The starting design was a 65-residue minibinder that laid its fifth strand alongside a strand of the target, a PKD domain-containing protein from Mycobacteriaceae.

Target sequence: MHVVAFAAARKAVLEEAGGVTAEGFPMTSCYVESLPSQITVPLVLAVHAQGGSDYEPRRFIVAKSPEGERVGLLEFAWQWPDNPGLPVKFRVFAHHLPITVYSAGVYSVGLYSDPDGAQAEFEFPLPVLRLNPLTGVLQN

Starting design: MYIEIEFFEKDGLRRILIRVYERGRRRRRAFIEIIVIINLPERIIEVIIRRRRRNELIILRIYLF

Binder residues Leu57, Ile59, Arg61 and Tyr63 made backbone hydrogen bonds with target Gln79, Ala77, Glu75 and Leu73, respectively. Between them, Leu60 and Ile62 rested on hydrophobic target side chains, while the terminal Phe65 lay across target Arg70 to Leu73. Salt bridges joined binder Arg53, Glu56 and Arg61 to target Glu16, Arg91 and Glu75. Every structure and effect on binding described here came from computation, not experiment.

Each mutant was built on and compared with the reference, the best design up to that point.

## Mutant 1: position 60

The edit p.Leu60Ile was predicted to stabilize the complex and entered the reference. In the pairing strand, isoleucine kept contact with target Leu74 but exchanged Phe76 for His95. Binder Ile58 and Ile62 settled against target Phe93 and Leu74, although binder Arg53 lost its salt bridge. A β-branched side chain may have suited this strand and improved its neighbours' packing.

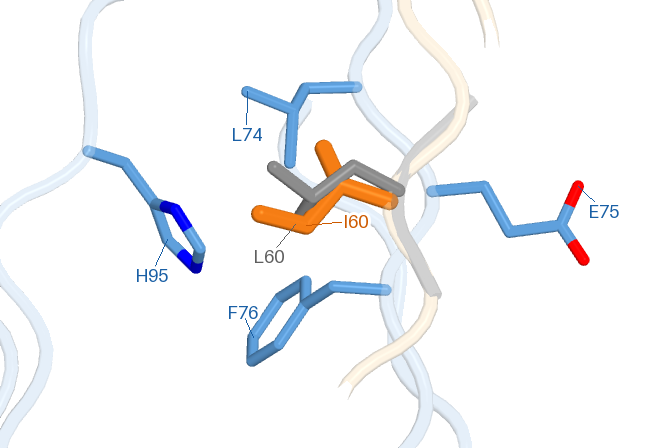
The edit p.Leu60Ile, with the old side chain gray, the new one orange, and target Leu74, Glu75, Phe76 and His95 blue. Only one of the repeated predictions is pictured each time, with dashes for its possible hydrogen bonds; a bond that most other predictions lack is treated as absent in the text.

## Mutant 2: positions 51, 54 and 61

With p.Arg51Asn, p.Arg54Leu and p.Arg61Tyr, the design was expected to be a far weaker binder and was dropped. It could not be placed reliably on the target, so its new contacts were unknown. Binder Arg61 had paired with target Glu75, and the other two arginines had grazed target Glu16. Removing positive charge near these glutamates was a plausible cause.

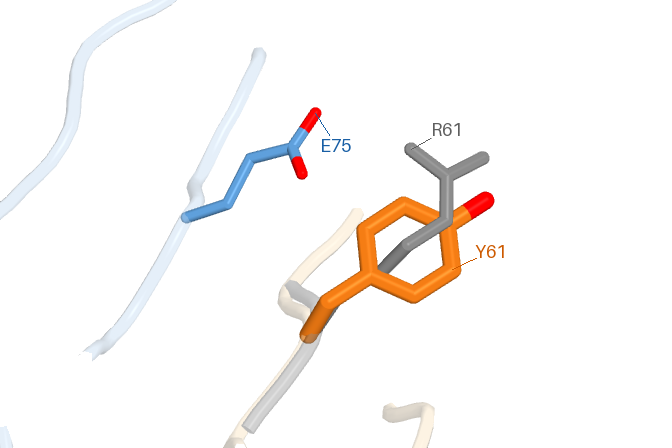
The edit p.Arg61Tyr beside target Glu75.

## Mutant 3: positions 51, 57 and 63

Together, p.Arg51Pro, p.Leu57Ile and p.Tyr63Ala were predicted to destabilize the complex greatly, and the reference stood. Binder Ile57 and Ala63 preserved the backbone pairing, but alanine lacked tyrosine's ring and its hydrogen bond to target Glu75. Proline, which has no backbone NH, may also have distorted the binder's fourth strand. These effects could not be separated.

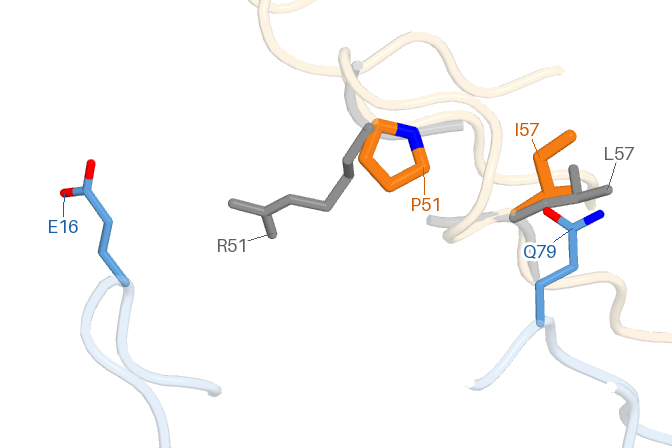
The edits p.Leu57Ile and p.Arg51Pro with target Glu16 and Gln79.

## Mutant 4: positions 54, 57 and 59

Combining p.Arg54Glu, p.Leu57Val and p.Ile59Thr left predicted binding about level, and none was kept. Binder Val57 and Thr59 still paired with target Gln79 and Ala77 through the backbone, which probably explained the tolerance. The binder's loop residue Arg54 had only brushed target Glu16, so it had little to lose.

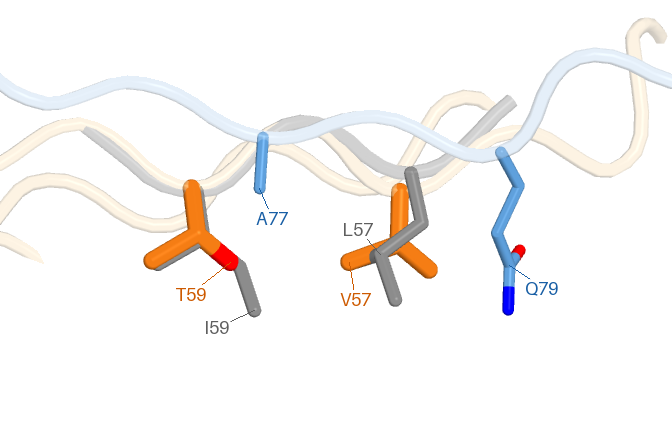
The edits p.Leu57Val and p.Ile59Thr opposite target Ala77 and Gln79.

## Mutant 5: positions 27, 31 and 58

The mutant carrying p.Arg27Ser, p.Phe31Arg and p.Ile58Thr was expected to be a far stronger binder and became the reference. Binder Thr58 gave up isoleucine's contact with target Trp78, stayed against Phe93 and added a hydrogen bond to Arg91. In the binder's third strand, Arg31 formed a salt bridge with target Glu16, where phenylalanine had made no lasting contact. Loop position 27 remained outside the interface.

Elsewhere, binder Arg51 engaged target Leu14 and the Glu15 backbone, and binder Arg53 leaned on target Glu16. This wider polar network may have explained the gain, but no edit could be credited alone.

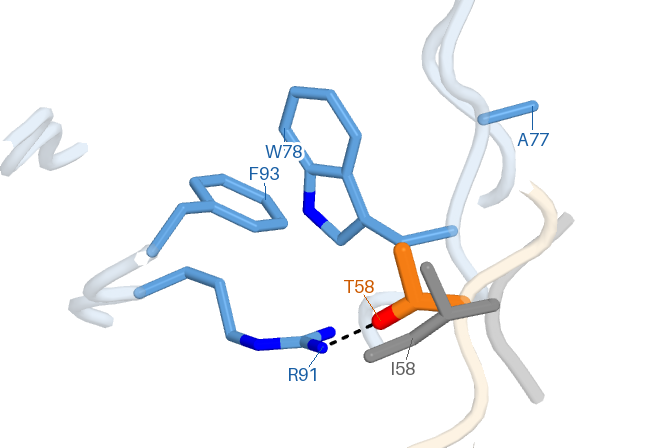
The edit p.Ile58Thr among target Ala77, Trp78, Arg91 and Phe93.

## Mutant 6: position 55

On its own, p.Asn55Leu was predicted to destabilize the complex and was discarded. At the start of the pairing strand, asparagine had skimmed target Pro81, and leucine merely skimmed Gln79. Neighbouring residues gained contacts, but binder Arg51 let go of target Leu14 and Glu15, and binder Arg53 left target Glu16. The cost therefore seemed indirect, arising from a shifted fit.

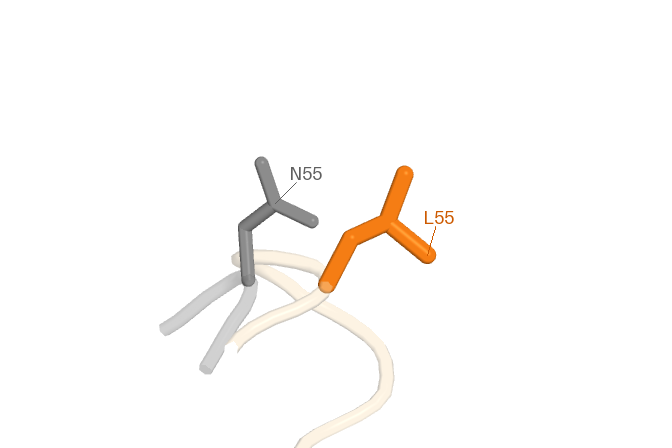
The edit p.Asn55Leu, with the old binder laid onto the new pose and no target residue near enough to draw.

## Mutant 7: position 54

Tried alone, p.Arg54Glu was expected to give a weaker binder and was not adopted. Binder Arg54 now donated a hydrogen bond to the target Ala17 backbone, which glutamate could not replace. Binder Arg51 and Arg53 also lost the same contacts as in mutant 6. The loop's closer engagement may explain why an edit tolerated within mutant 4 was costly here.

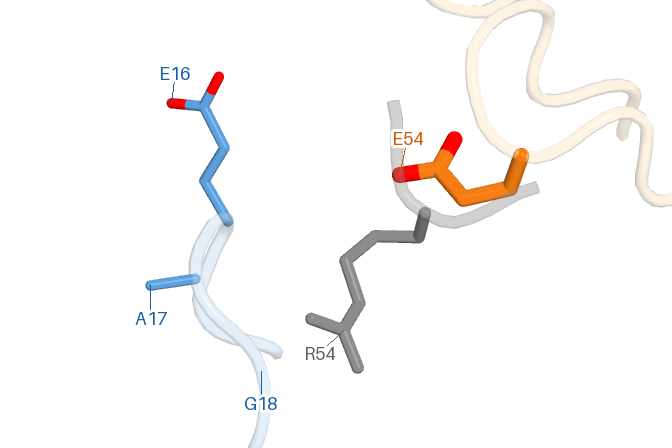
The edit p.Arg54Glu near target Glu16, Ala17 and Gly18.

## Mutant 8: positions 53, 54 and 60

For p.Arg53Tyr, p.Arg54Asn and p.Ile60Gln, the prediction was a large destabilization of the complex, so the reference held. Binder Gln60 hydrogen-bonded to target His95 but abandoned Leu74, while the edited loop loosened from target Glu16 and Ala17. A polar amide on a hydrophobic patch and the loss of both arginines could each have contributed.

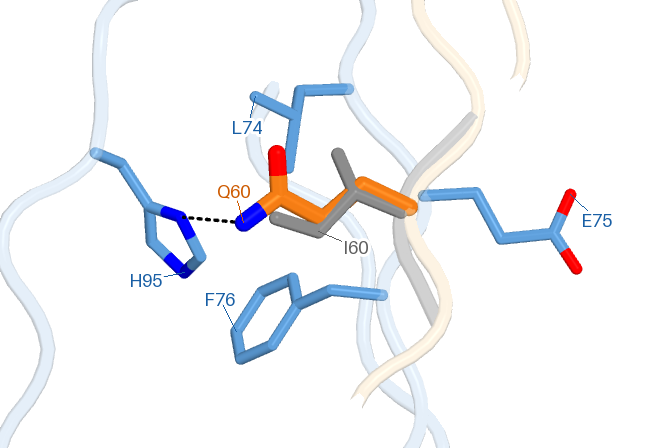
The edit p.Ile60Gln with target Leu74, Glu75, Phe76 and His95.

## Mutant 9: position 36

The edit p.Val36Ile made no appreciable difference to predicted stability and was left out. Neither side chain at this third-strand position made lasting contact with the target.

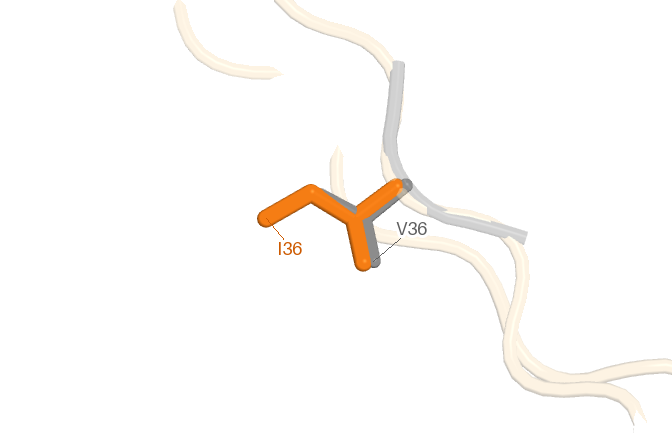
The edit p.Val36Ile, with no target residue close enough to draw.

## Mutant 10: positions 53, 56 and 58

Introducing p.Arg53His, p.Glu56Asp and p.Thr58Leu was expected to yield a weaker binder, and the set was dropped. Binder Asp56 kept the salt bridge to target Arg91 but lacked glutamate's packing against it. Binder Leu58 still met target Phe93 but could not hydrogen-bond to Arg91. Binder His53 and Arg51 also lost contacts along target Leu14 to Glu16, so either region could have been responsible.

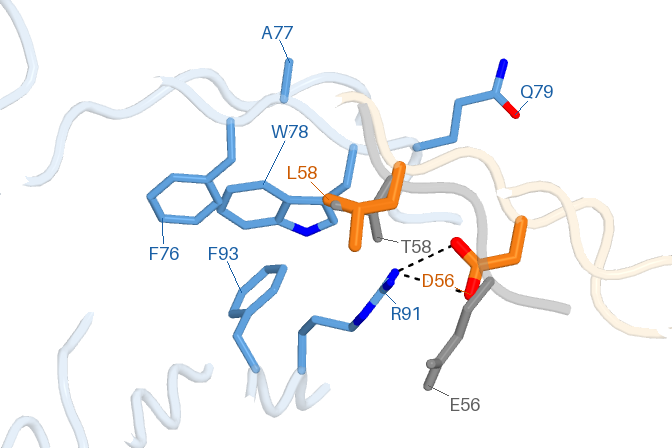
The edits p.Thr58Leu and p.Glu56Asp near target Trp78, Gln79, Arg91 and Phe93.

## Mutant 11: position 31

After p.Arg31Thr, binding was expected to be about the same, and the reference kept its arginine. Threonine lost both the packing and the salt bridge with target Glu16. These appeared dispensable, perhaps because binder Arg51 also paired with that glutamate.

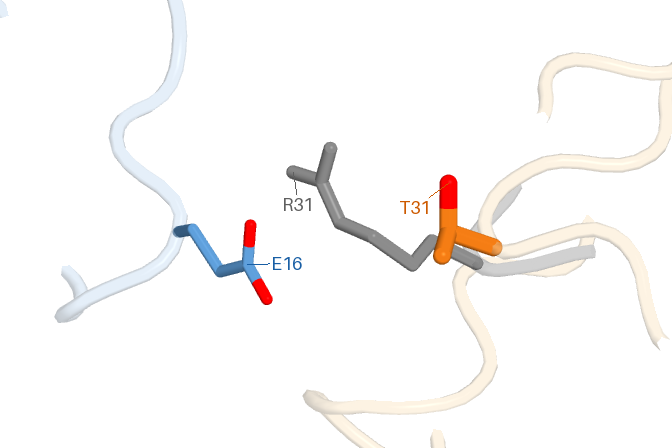
The edit p.Arg31Thr beside target Glu16.

## Mutant 12: position 56

The single edit p.Glu56Ile was predicted to destabilize the complex and was not retained. Glutamate had lain against target Arg91 in a salt bridge, whereas isoleucine turned to target Gln79 and Pro81. Despite new contacts nearby, binder Arg51 and Arg53 loosened from target Leu14 to Glu16. The charge pair probably helped position this end of the strand.

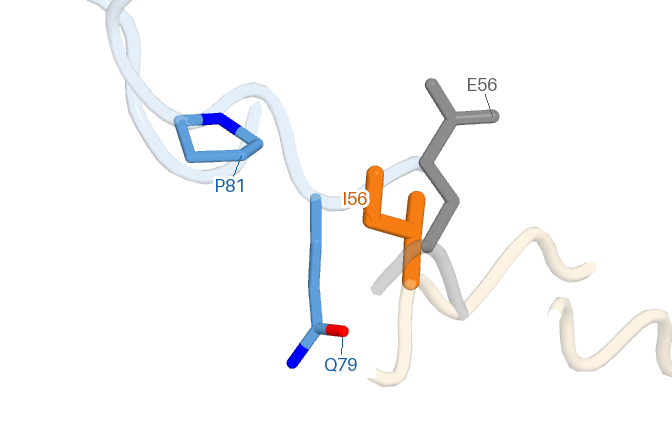
The edit p.Glu56Ile near target Gln79 and Pro81, with the old binder laid onto the new pose.

## Mutant 13: positions 56, 58 and 65

A design with p.Glu56Asp, p.Thr58Asp and p.Phe65Ile was expected to be a weaker binder, leaving the reference unchanged. The salt bridge to target Arg91 passed from binder position 56 to Asp58, which no longer covered target Phe93. The terminal isoleucine fell short of target Leu73, and binder Arg51 again left target Leu14 and Glu15. Placing a charge beside the aromatic ring of target Phe93 was one possible liability.

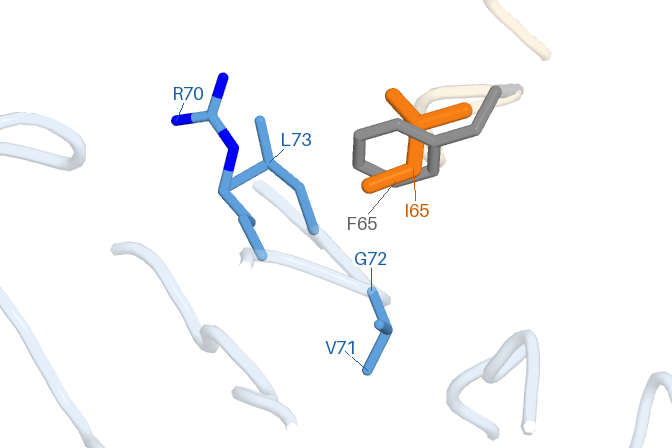
The edit p.Phe65Ile against target Arg70, Val71, Gly72 and Leu73.

## Mutant 14: positions 31, 47 and 65

The edits p.Arg31Tyr, p.Val47Ile and p.Phe65Pro were together predicted to be roughly neutral and were not carried forward. Binder Tyr31 touched target Glu16 without a salt bridge, and fourth-strand position 47 stayed off the interface. Proline lost all of phenylalanine's packing along target Arg70 to Leu73, suggesting that it mattered little, unless the other edits compensated.

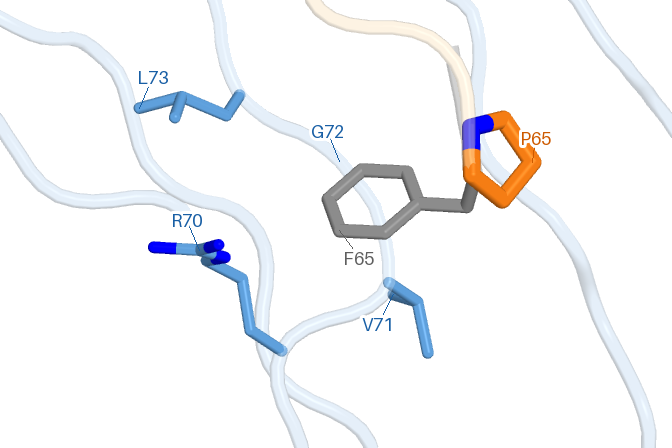
The edit p.Phe65Pro with target Arg70, Val71, Gly72 and Leu73.

## Mutant 15: position 63

With p.Tyr63Phe, the complex was predicted to be about as stable, and tyrosine stayed in the reference. Phenylalanine kept the backbone pairing and packing with target Leu73 but lost the hydrogen bond to Glu75. The hydroxyl therefore seemed unnecessary.

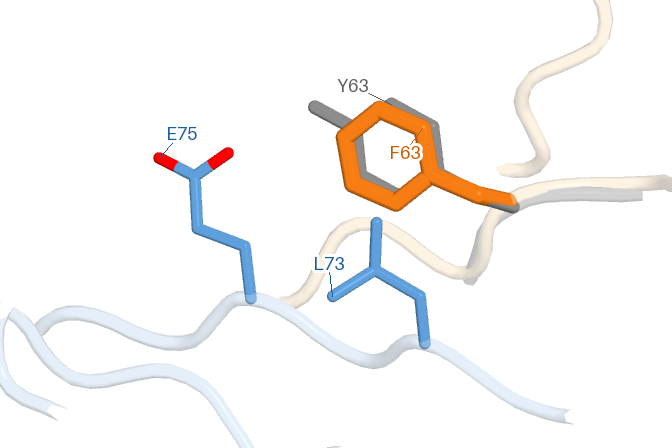
The edit p.Tyr63Phe beside target Leu73 and Glu75.

## Mutant 16: positions 1, 41 and 51

In combination, p.Met1Glu, p.Pro41Arg and p.Arg51Asp were predicted to destabilize the complex and were set aside. The first two lay in binder loops outside the interface. Binder Asp51 lost arginine's contacts with target Leu14, Glu15 and Glu16. Reversing the charge beside this acidic stretch was the likeliest cause, though it was not tested alone.

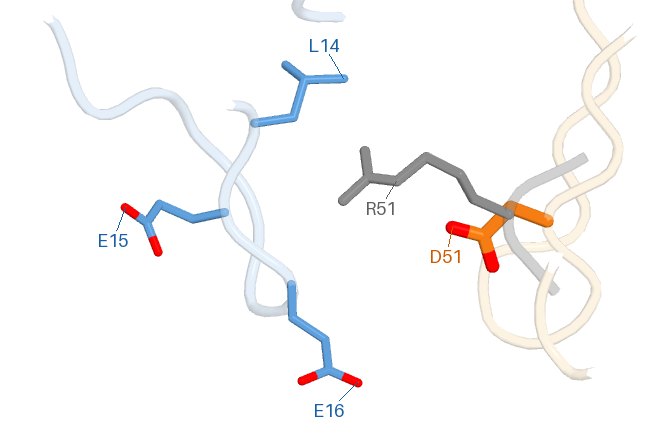
The edit p.Arg51Asp near target Leu14, Glu15 and Glu16.

## The resulting design and the target's preferences

Mutant 5 was the best overall and was expected to be a far stronger binder than the starting design. It carried p.Arg27Ser, p.Phe31Arg, p.Ile58Thr and p.Leu60Ile, and its interface was modelled with confidence.

Final design: MYIEIEFFEKDGLRRILIRVYERGRRSRRARIEIIVIINLPERIIEVIIRRRRRNELTIIRIYLF

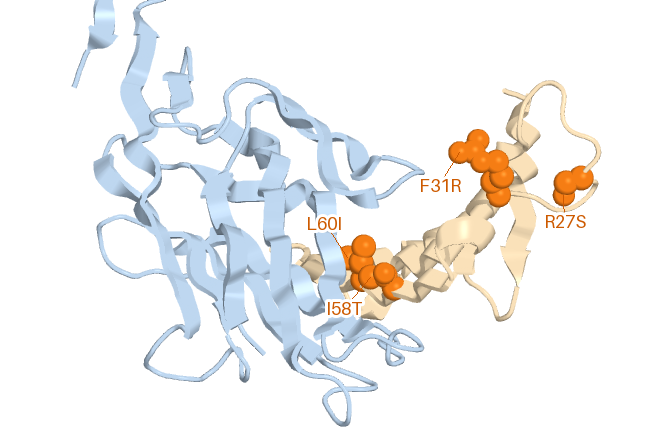
The whole final complex, with the target pale blue, the binder pale orange and side chains that differ from the start as orange spheres.

The predictions favored a binder strand paired with target Leu73 to Gln79 through the backbone of positions 57, 59, 61 and 63. Along it, they preferred isoleucine at 60 against target Leu74 and His95, and glutamate at 56 against target Arg91. Threonine at 58, small and polar but uncharged, appeared to suit the site beside target Arg91 and Phe93, though it was never isolated. They also favored arginines at binder positions 51, 53 and 54 facing target Leu14 to Ala17, with single-edit evidence only at 54.

Binder Arg31 and the Tyr63 hydroxyl appeared optional, as did Phe65 less certainly. The predictions argued against hydrophobic replacements at binder positions 55 and 56, and against acidic residues where arginines engaged the target's acidic stretch. On the weaker evidence of combined edits, they also discouraged proline at binder position 51, a polar residue at 60, loss of arginine at 61 and loss of the ring at 63.